# Mutating a nanobody against an ArsR-type protein from Kocuria palustris

Target, an HTH arsR-type domain-containing protein: MAYMMRVPSQPSAVHEAAQLLGNTLRLAILNLLREGPFSRAYAADRLGVNESNLSRQLSILTEHDLVTAEMMPGRGRPMLYAINEEAVETMLTLVGNYVRGLPLDRD

Starting nanobody (VHH): EVQLVESGGGLVQPGGSLRLSCVGSGRVSPKPKDGWYRQAPGQEPEFLARIPEPNPRMYADSVKGRFTISRDLAKSTVYLQMDYLKPEDTAVYYCNAVTPQYENSAWGQGTQVTVSS

Structure prediction before any mutation:
Amino acid sequence: MAYMMRVPSQPSAVHEAAQLLGNTLRLAILNLLREGPFSRAYAADRLGVNESNLSRQLSILTEHDLVTAEMMPGRGRPMLYAINEEAVETMLTLVGNYVRGLPLDRD
Amino acid sequence: EVQLVESGGGLVQPGGSLRLSCVGSGRVSPKPKDGWYRQAPGQEPEFLARIPEPNPRMYADSVKGRFTISRDLAKSTVYLQMDYLKPEDTAVYYCNAVTPQYENSAWGQGTQVTVSS
Repeated sequence: MAYMMRVPSQPSAVHEAAQLLGNTLRLAILNLLREGPFSRAYAADRLGVNESNLSRQLSILTEHDLVTAEMMPGRGRPMLYAINEEAVETMLTLVGNYVRGLPLDRD
Repeated sequence: EVQLVESGGGLVQPGGSLRLSCVGSGRVSPKPKDGWYRQAPGQEPEFLARIPEPNPRMYADSVKGRFTISRDLAKSTVYLQMDYLKPEDTAVYYCNAVTPQYENSAWGQGTQVTVSS
């Protein structure tokens, strides 16, 4: 992820959320994968980006648990990706609460 | 537990039709997203169709106008009607179901469709 200024008084969870959500391609991937699971090739085609760029951003989202990866049954064990709706909703709520001055761990 | 079983595959001539069925014993859903995929030998998997809740249905461009996904909730069954079949449609077809409770898909074992003279 690209460098983003650390604000000393800002909770680290909010900083991480800003880094993850502050990318147009990552947001587009999350939106598409709501209807997943999809392969990298399918997602790259639907979003109109090359597979290398998609794979890089998809790996970031998967590493931070915003996207899940699963193997399809069958030969070759192809990988498919889907949104982690609960994790994404939690992150969106965290950012929304922070910006509004609400408690961050509000259920 | 979600268990999916496909049936209805087989050998069909070009231009023919098949209807695949996918039965999900124990499926529990306020908002299931049922779908179909296929994989030909040596190929990447291909998404075909999905019923997202609420409608409308999604289709891959390669099958629009030829394939129709439908569902019978009373029978816990999802169907894929396949018309105007081509040799390029030869593949193993898989159904899946995505629910919020699982965070991952439930899959069937696959059913072979062969389109050949």

The site centred on two target stretches, R34 to Y42 and T68 to E86, which offered glutamates, exposed loop backbone and nonpolar side chains. Residues are numbered sequentially along each chain, not by an antibody scheme.

In the starting design, binder K33 (CDR1) formed salt bridges with target E35 and E85, while binder R50 (CDR2) hydrogen-bonded to the backbone of target E35. Binder S105 (CDR3) and W107 hydrogen-bonded to target E70. The binder's framework residues Y37, P45, F47, Y94 and W107 covered target P37, F38, Y42, M72, P73, P78 and L80.

All structures and binding outcomes here were computed, not measured. Each candidate was made from, and compared with, the best design so far, called the template.

## P52T

Predicted binding was unchanged by P52T, and the template stayed. Proline and threonine at this CDR2 position both merely grazed target E35. Binder M58 gained packing against target F38, without evident benefit.

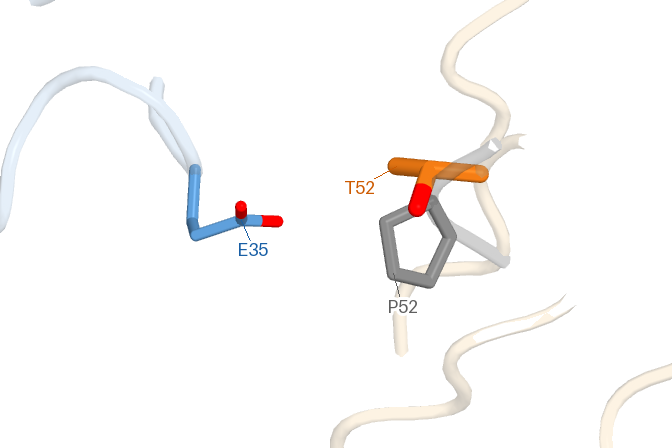
P52T beside target E35, with the old side chain gray, the new one orange and target residues blue. These views use one predicted model apiece and draw its polar contacts as dashes; the text follows the consensus of the predictions, so the two can differ.

## N104K

N104K, in CDR3, was predicted to be tolerated but brought no gain and was not kept. Asparagine had brushed target A69 and E70. Lysine rested against E70 without forming a salt bridge, and the backbone of binder E103 gained a hydrogen bond to target T68.

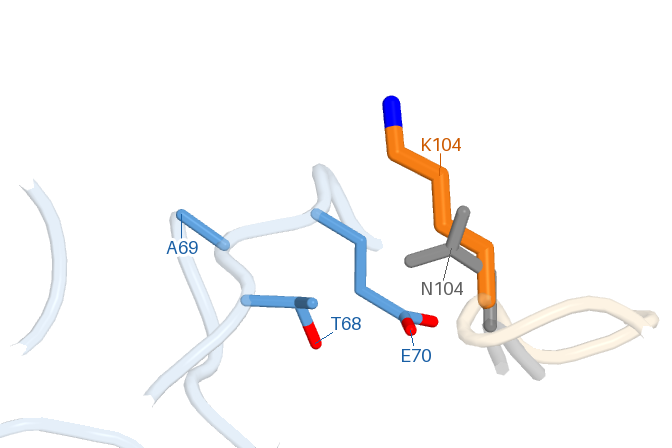
N104K with target T68, A69 and E70.

## K33H+R50Y+M58F

The K33H+R50Y+M58F candidate underperformed badly in silico and could not be placed reliably on the target. All three original residues had contacted target E35. Replacing two positive side chains beside that glutamate plausibly hurt, though this candidate alone could not apportion blame.

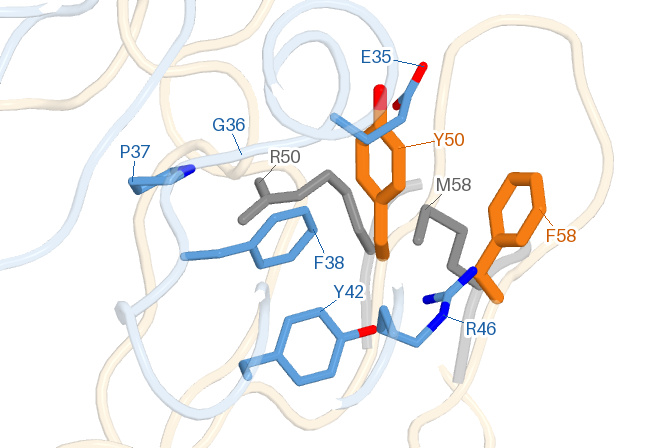
R50Y and M58F laid onto the template's pose, with target E35 to F38, Y42 and R46.

## K33E+N96D+E103D

Predicted affinity was far lower with K33E+N96D+E103D, and no dependable binding mode emerged. K33E reversed a charge that had paired with target E35 and E85, inviting repulsion. In CDR3, N96 and E103 had only skimmed target P37 and T68, respectively, but their mutations could also have contributed.

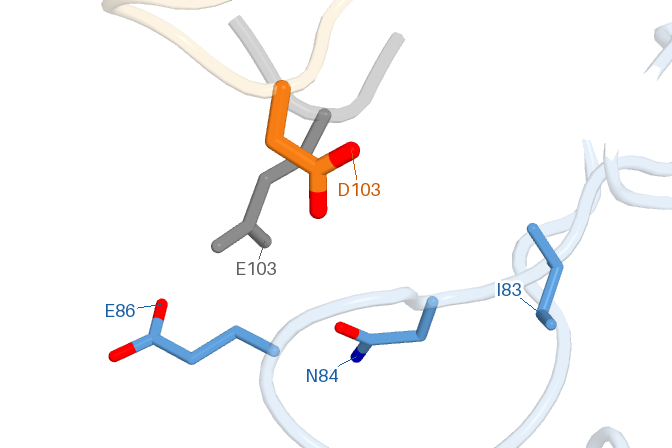
E103D laid onto the template's pose, near target I83, N84 and E86.

## S105K

S105K came out behind in the prediction. Serine had hydrogen-bonded to target E70 through both backbone and side chain, whereas lysine hardly engaged it. Binder Q39 also lost its bond to the backbone of target R75, although binder W107 gained packing on target P37. A short hydroxyl apparently suited this glutamate better than a long, oppositely charged chain.

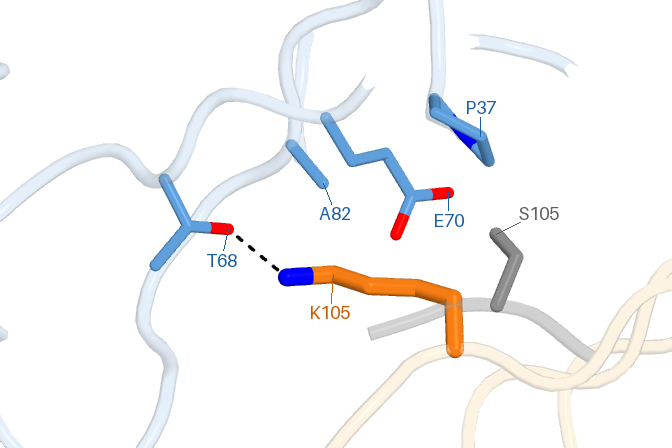
S105K with target P37, T68, E70 and A82.

## N104A

N104A made no real difference to predicted binding and was not adopted. Alanine retained only a faint contact with target E70. Since lysine had been neutral too, this side chain probably contributed little.

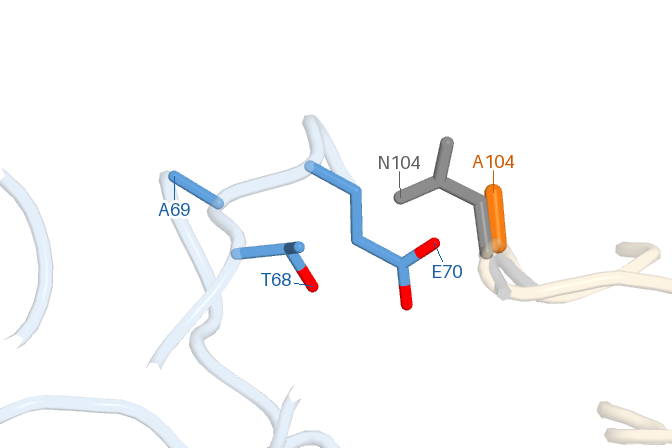
N104A with target T68, A69 and E70.

## M58Q+E103W+S105G

Together, M58Q+E103W+S105G were predicted to be severely damaging, leaving no credible complex. Glycine removed the hydroxyl that had bonded to target E70, tryptophan added bulk near target T68, and glutamine replaced a methionine lying against target E35. Their separate effects remained unknown.

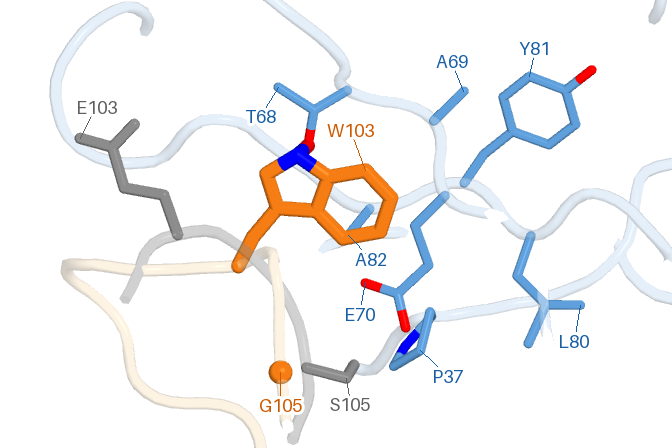
E103W and S105G with target P37, T68 to E70 and L80 to A82.

## N96D

N96D alone sharply reduced predicted binding, and the binder's placement became uncertain. Asparagine's slight contact with target P37 did not explain so large an effect. Aspartate is nearly the same size, so the added charge may have been costly here, as it may have been in K33E+N96D+E103D.

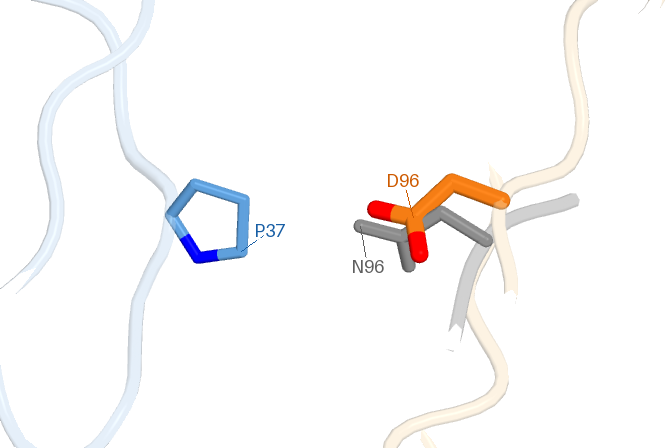
N96D beside target P37.

## R50P

R50P fell far behind the template in the prediction, with no reliable docked arrangement. Arginine had hydrogen-bonded to the backbone of target E35. Proline cannot donate such a bond and might also have distorted the start of CDR2.

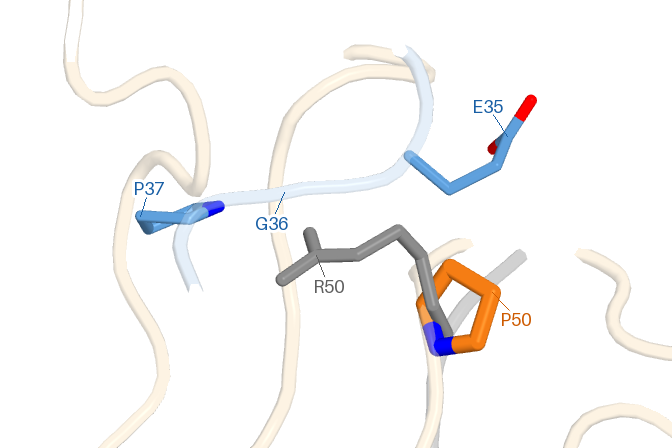
R50P laid onto the template's pose, with target E35, G36 and P37.

## R50Y

With R50Y, predicted affinity was again far lower and the binding mode unresolved. This mutation could by itself have accounted for the K33H+R50Y+M58F result. The failure of two very different replacements suggested that arginine's reach, charge and hydrogen bonding mattered near target E35.

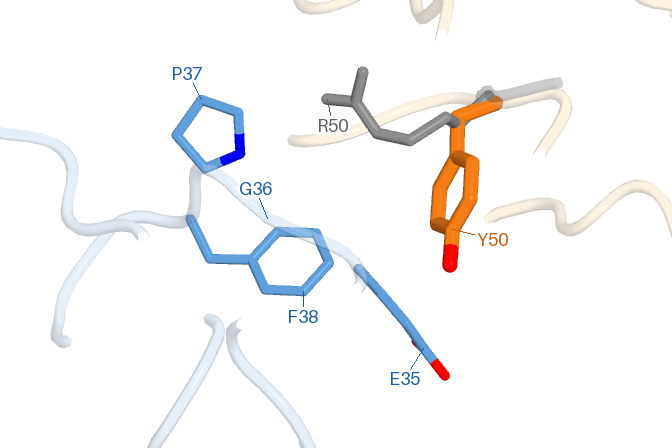
R50Y with target E35, G36, P37 and F38.

## T99D+Y102R+E103G

T99D+Y102R+E103G outperformed the starting design in silico and became the template. Position 99 made no lasting target contact before or after. Unlike the tyrosine it replaced, R102 engaged the target, bonding through its backbone to T68. G103 lay lightly against target T68, E70, A82 and I83.

Elsewhere in CDR3, V98 now packed against target P37, and Q101 formed backbone-to-backbone hydrogen bonds with target E85 and E86. Exchanging glutamate for flexible glycine may have let the loop settle onto this acidic surface, but none of the three mutations was tested alone.

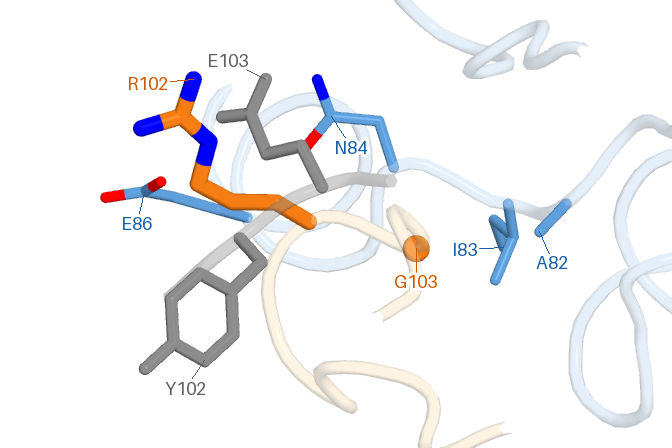
Y102R and E103G, with the old binder laid onto the new pose, near target A82, I83, N84 and E86.

## Q101R

Q101R improved predicted binding and was carried forward. Arginine preserved the backbone bonds with target E85 and E86 and added packing against E86. Its long, positive side chain plausibly suited this acidic helix, although it formed no salt bridge.

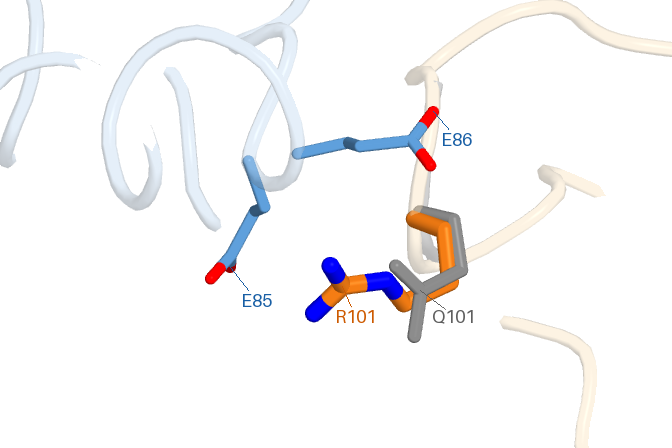
Q101R with target E85 and E86.

## P100E

The P100E candidate underperformed in silico. Both proline and glutamate made only glancing contact with target E85, but binder V98 lost its packing against target P37. Proline may have held CDR3 in shape, and another negative charge near target E85 was probably unhelpful.

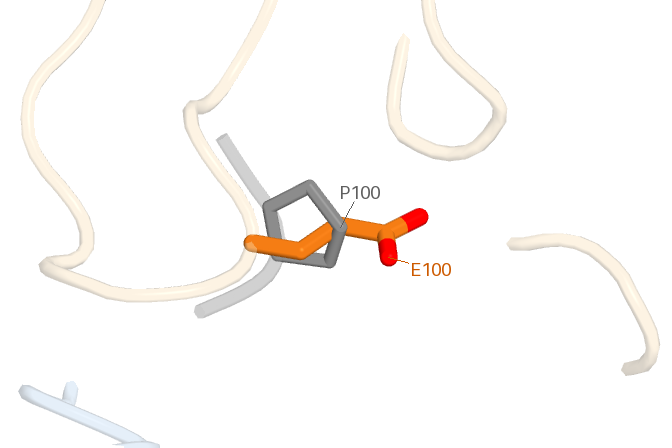
P100E, with no target residue close enough to be drawn.

## N96W

N96W was predicted to be highly damaging. Tryptophan packed against target P37, which asparagine had scarcely reached, but binder V98 lost its own contact there. Hydrogen bonds from binder K33 to target R34 and from binder R101 to target E85 also disappeared. The ring probably crowded its neighbours; taken with N96D, this suggested a need for a small, neutral residue.

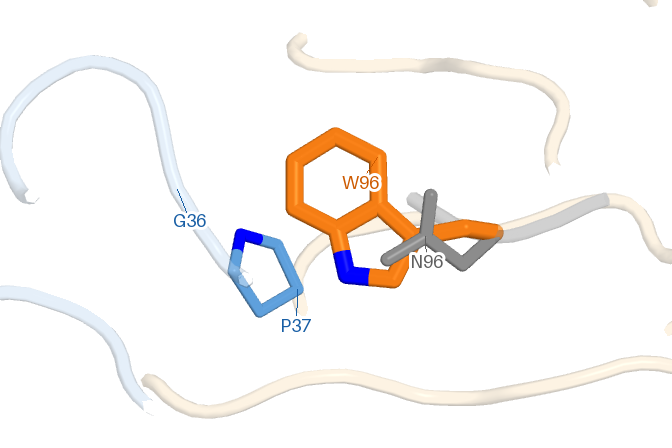
N96W with target G36 and P37.

## V98I

Predicted binding was greatly reduced by V98I. Isoleucine still rested on target P37, yet binder R101 lost its backbone bonds with target E85 and E86, as did binder R102 with target T68. Isoleucine's particular shape may have shifted the loop, despite the conservative chemistry.

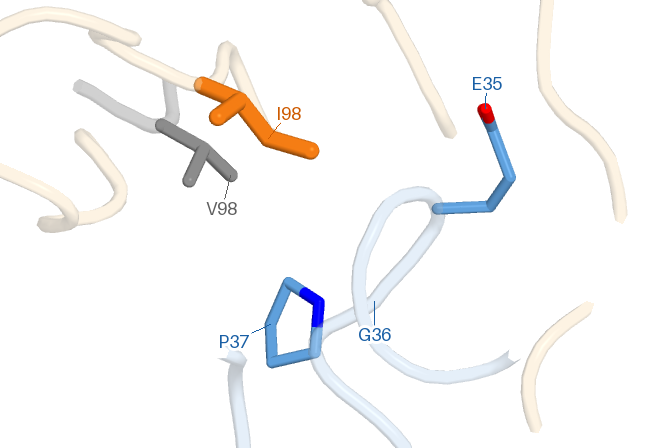
V98I with target E35, G36 and P37.

## V98F

V98F came out ahead in the prediction and joined the template. Where valine had met only target P37, phenylalanine spanned E35, G36, P37 and A82. Binder K33 gained packing and a salt bridge with target E35, while approaching the like charge of target R34. Binder R102 lost its backbone bond to target T68. Given the isoleucine result, shape seemed to matter more than added bulk, with a flat ring able to bridge both target stretches.

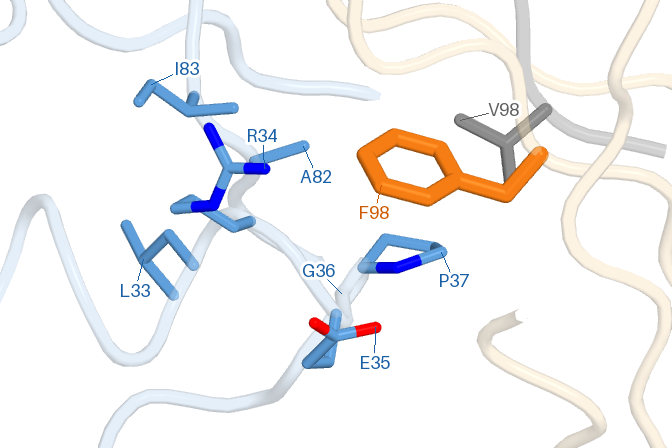
V98F with target L33 to P37, A82 and I83.

## G103S

Predicted affinity was lower with G103S. In the template, glycine's backbone had bonded to target T68 and I83. Serine also bonded to both and packed against target T68 and N84, but binder R101 lost its bonds with target E85 and E86 and its packing on E86. Making room for even a small side chain apparently cost more than it gained.

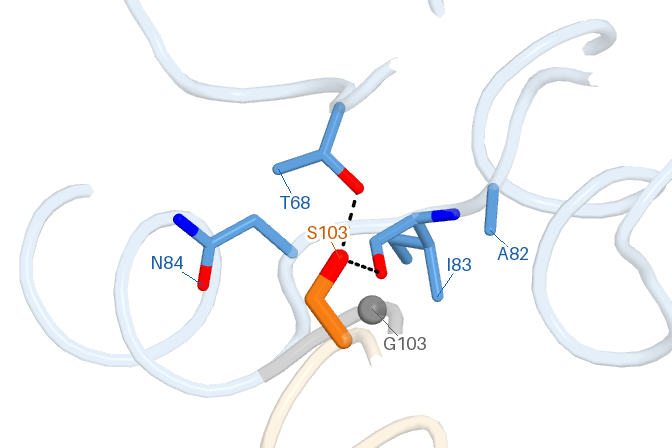
G103S with target T68, A82, I83 and N84.

## M58N

M58N left predicted binding essentially unchanged, so methionine stayed. Asparagine gave up methionine's packing against target E35, and binder K33 stopped packing there too. Those contacts appeared dispensable.

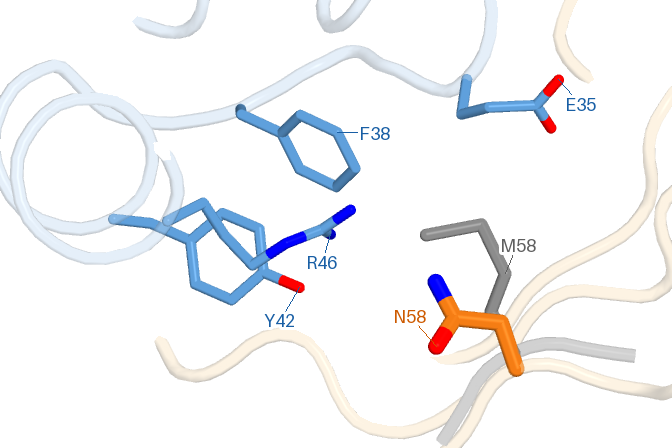
M58N with target E35, F38, Y42 and R46.

## The final design

The best design carried V98F+T99D+Q101R+Y102R+E103G, all in CDR3. Its predicted affinity was far higher than that of the starting nanobody, and its interface was modelled with confidence.

Final sequence: EVQLVESGGGLVQPGGSLRLSCVGSGRVSPKPKDGWYRQAPGQEPEFLARIPEPNPRMYADSVKGRFTISRDLAKSTVYLQMDYLKPEDTAVYYCNAFDPRRGNSAWGQGTQVTVSS

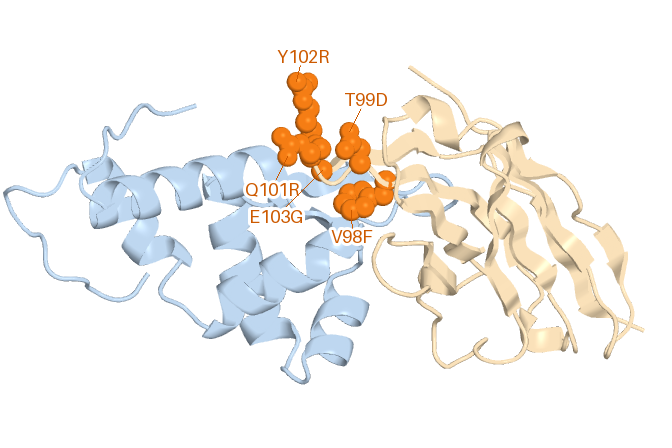
The final complex, with the target pale blue, the binder pale orange and the mutated side chains as orange spheres.

## What this target wants from a binder

The predictions favored long, positive hydrogen-bond donors, binder K33 and R50, facing target R34 to G36, with direct evidence strongest for R50. A short hydroxyl at binder 105 suited target E70. The largely aromatic framework patch of Y37, P45, F47, Y94 and W107 covered the target's nonpolar loops, although it was never mutated.

In CDR3, the predictions favored phenylalanine at 98 against target P37 and A82, proline at 100, arginine at 101 and glycine at 103. This loop paired its backbone with that of target I83, E85 and E86. Binder R102, never tested alone, ended in a salt bridge with target E86.

Binder positions 52, 58 and 104 tolerated the single mutations tried. The predictions disfavored replacing R50, as well as aspartate or tryptophan at 96, isoleucine at 98, glutamate at 100, serine at 103 and lysine at 105. Above all, new local contacts did not pay when they cost CDR3 its backbone bonds with target E85 or E86.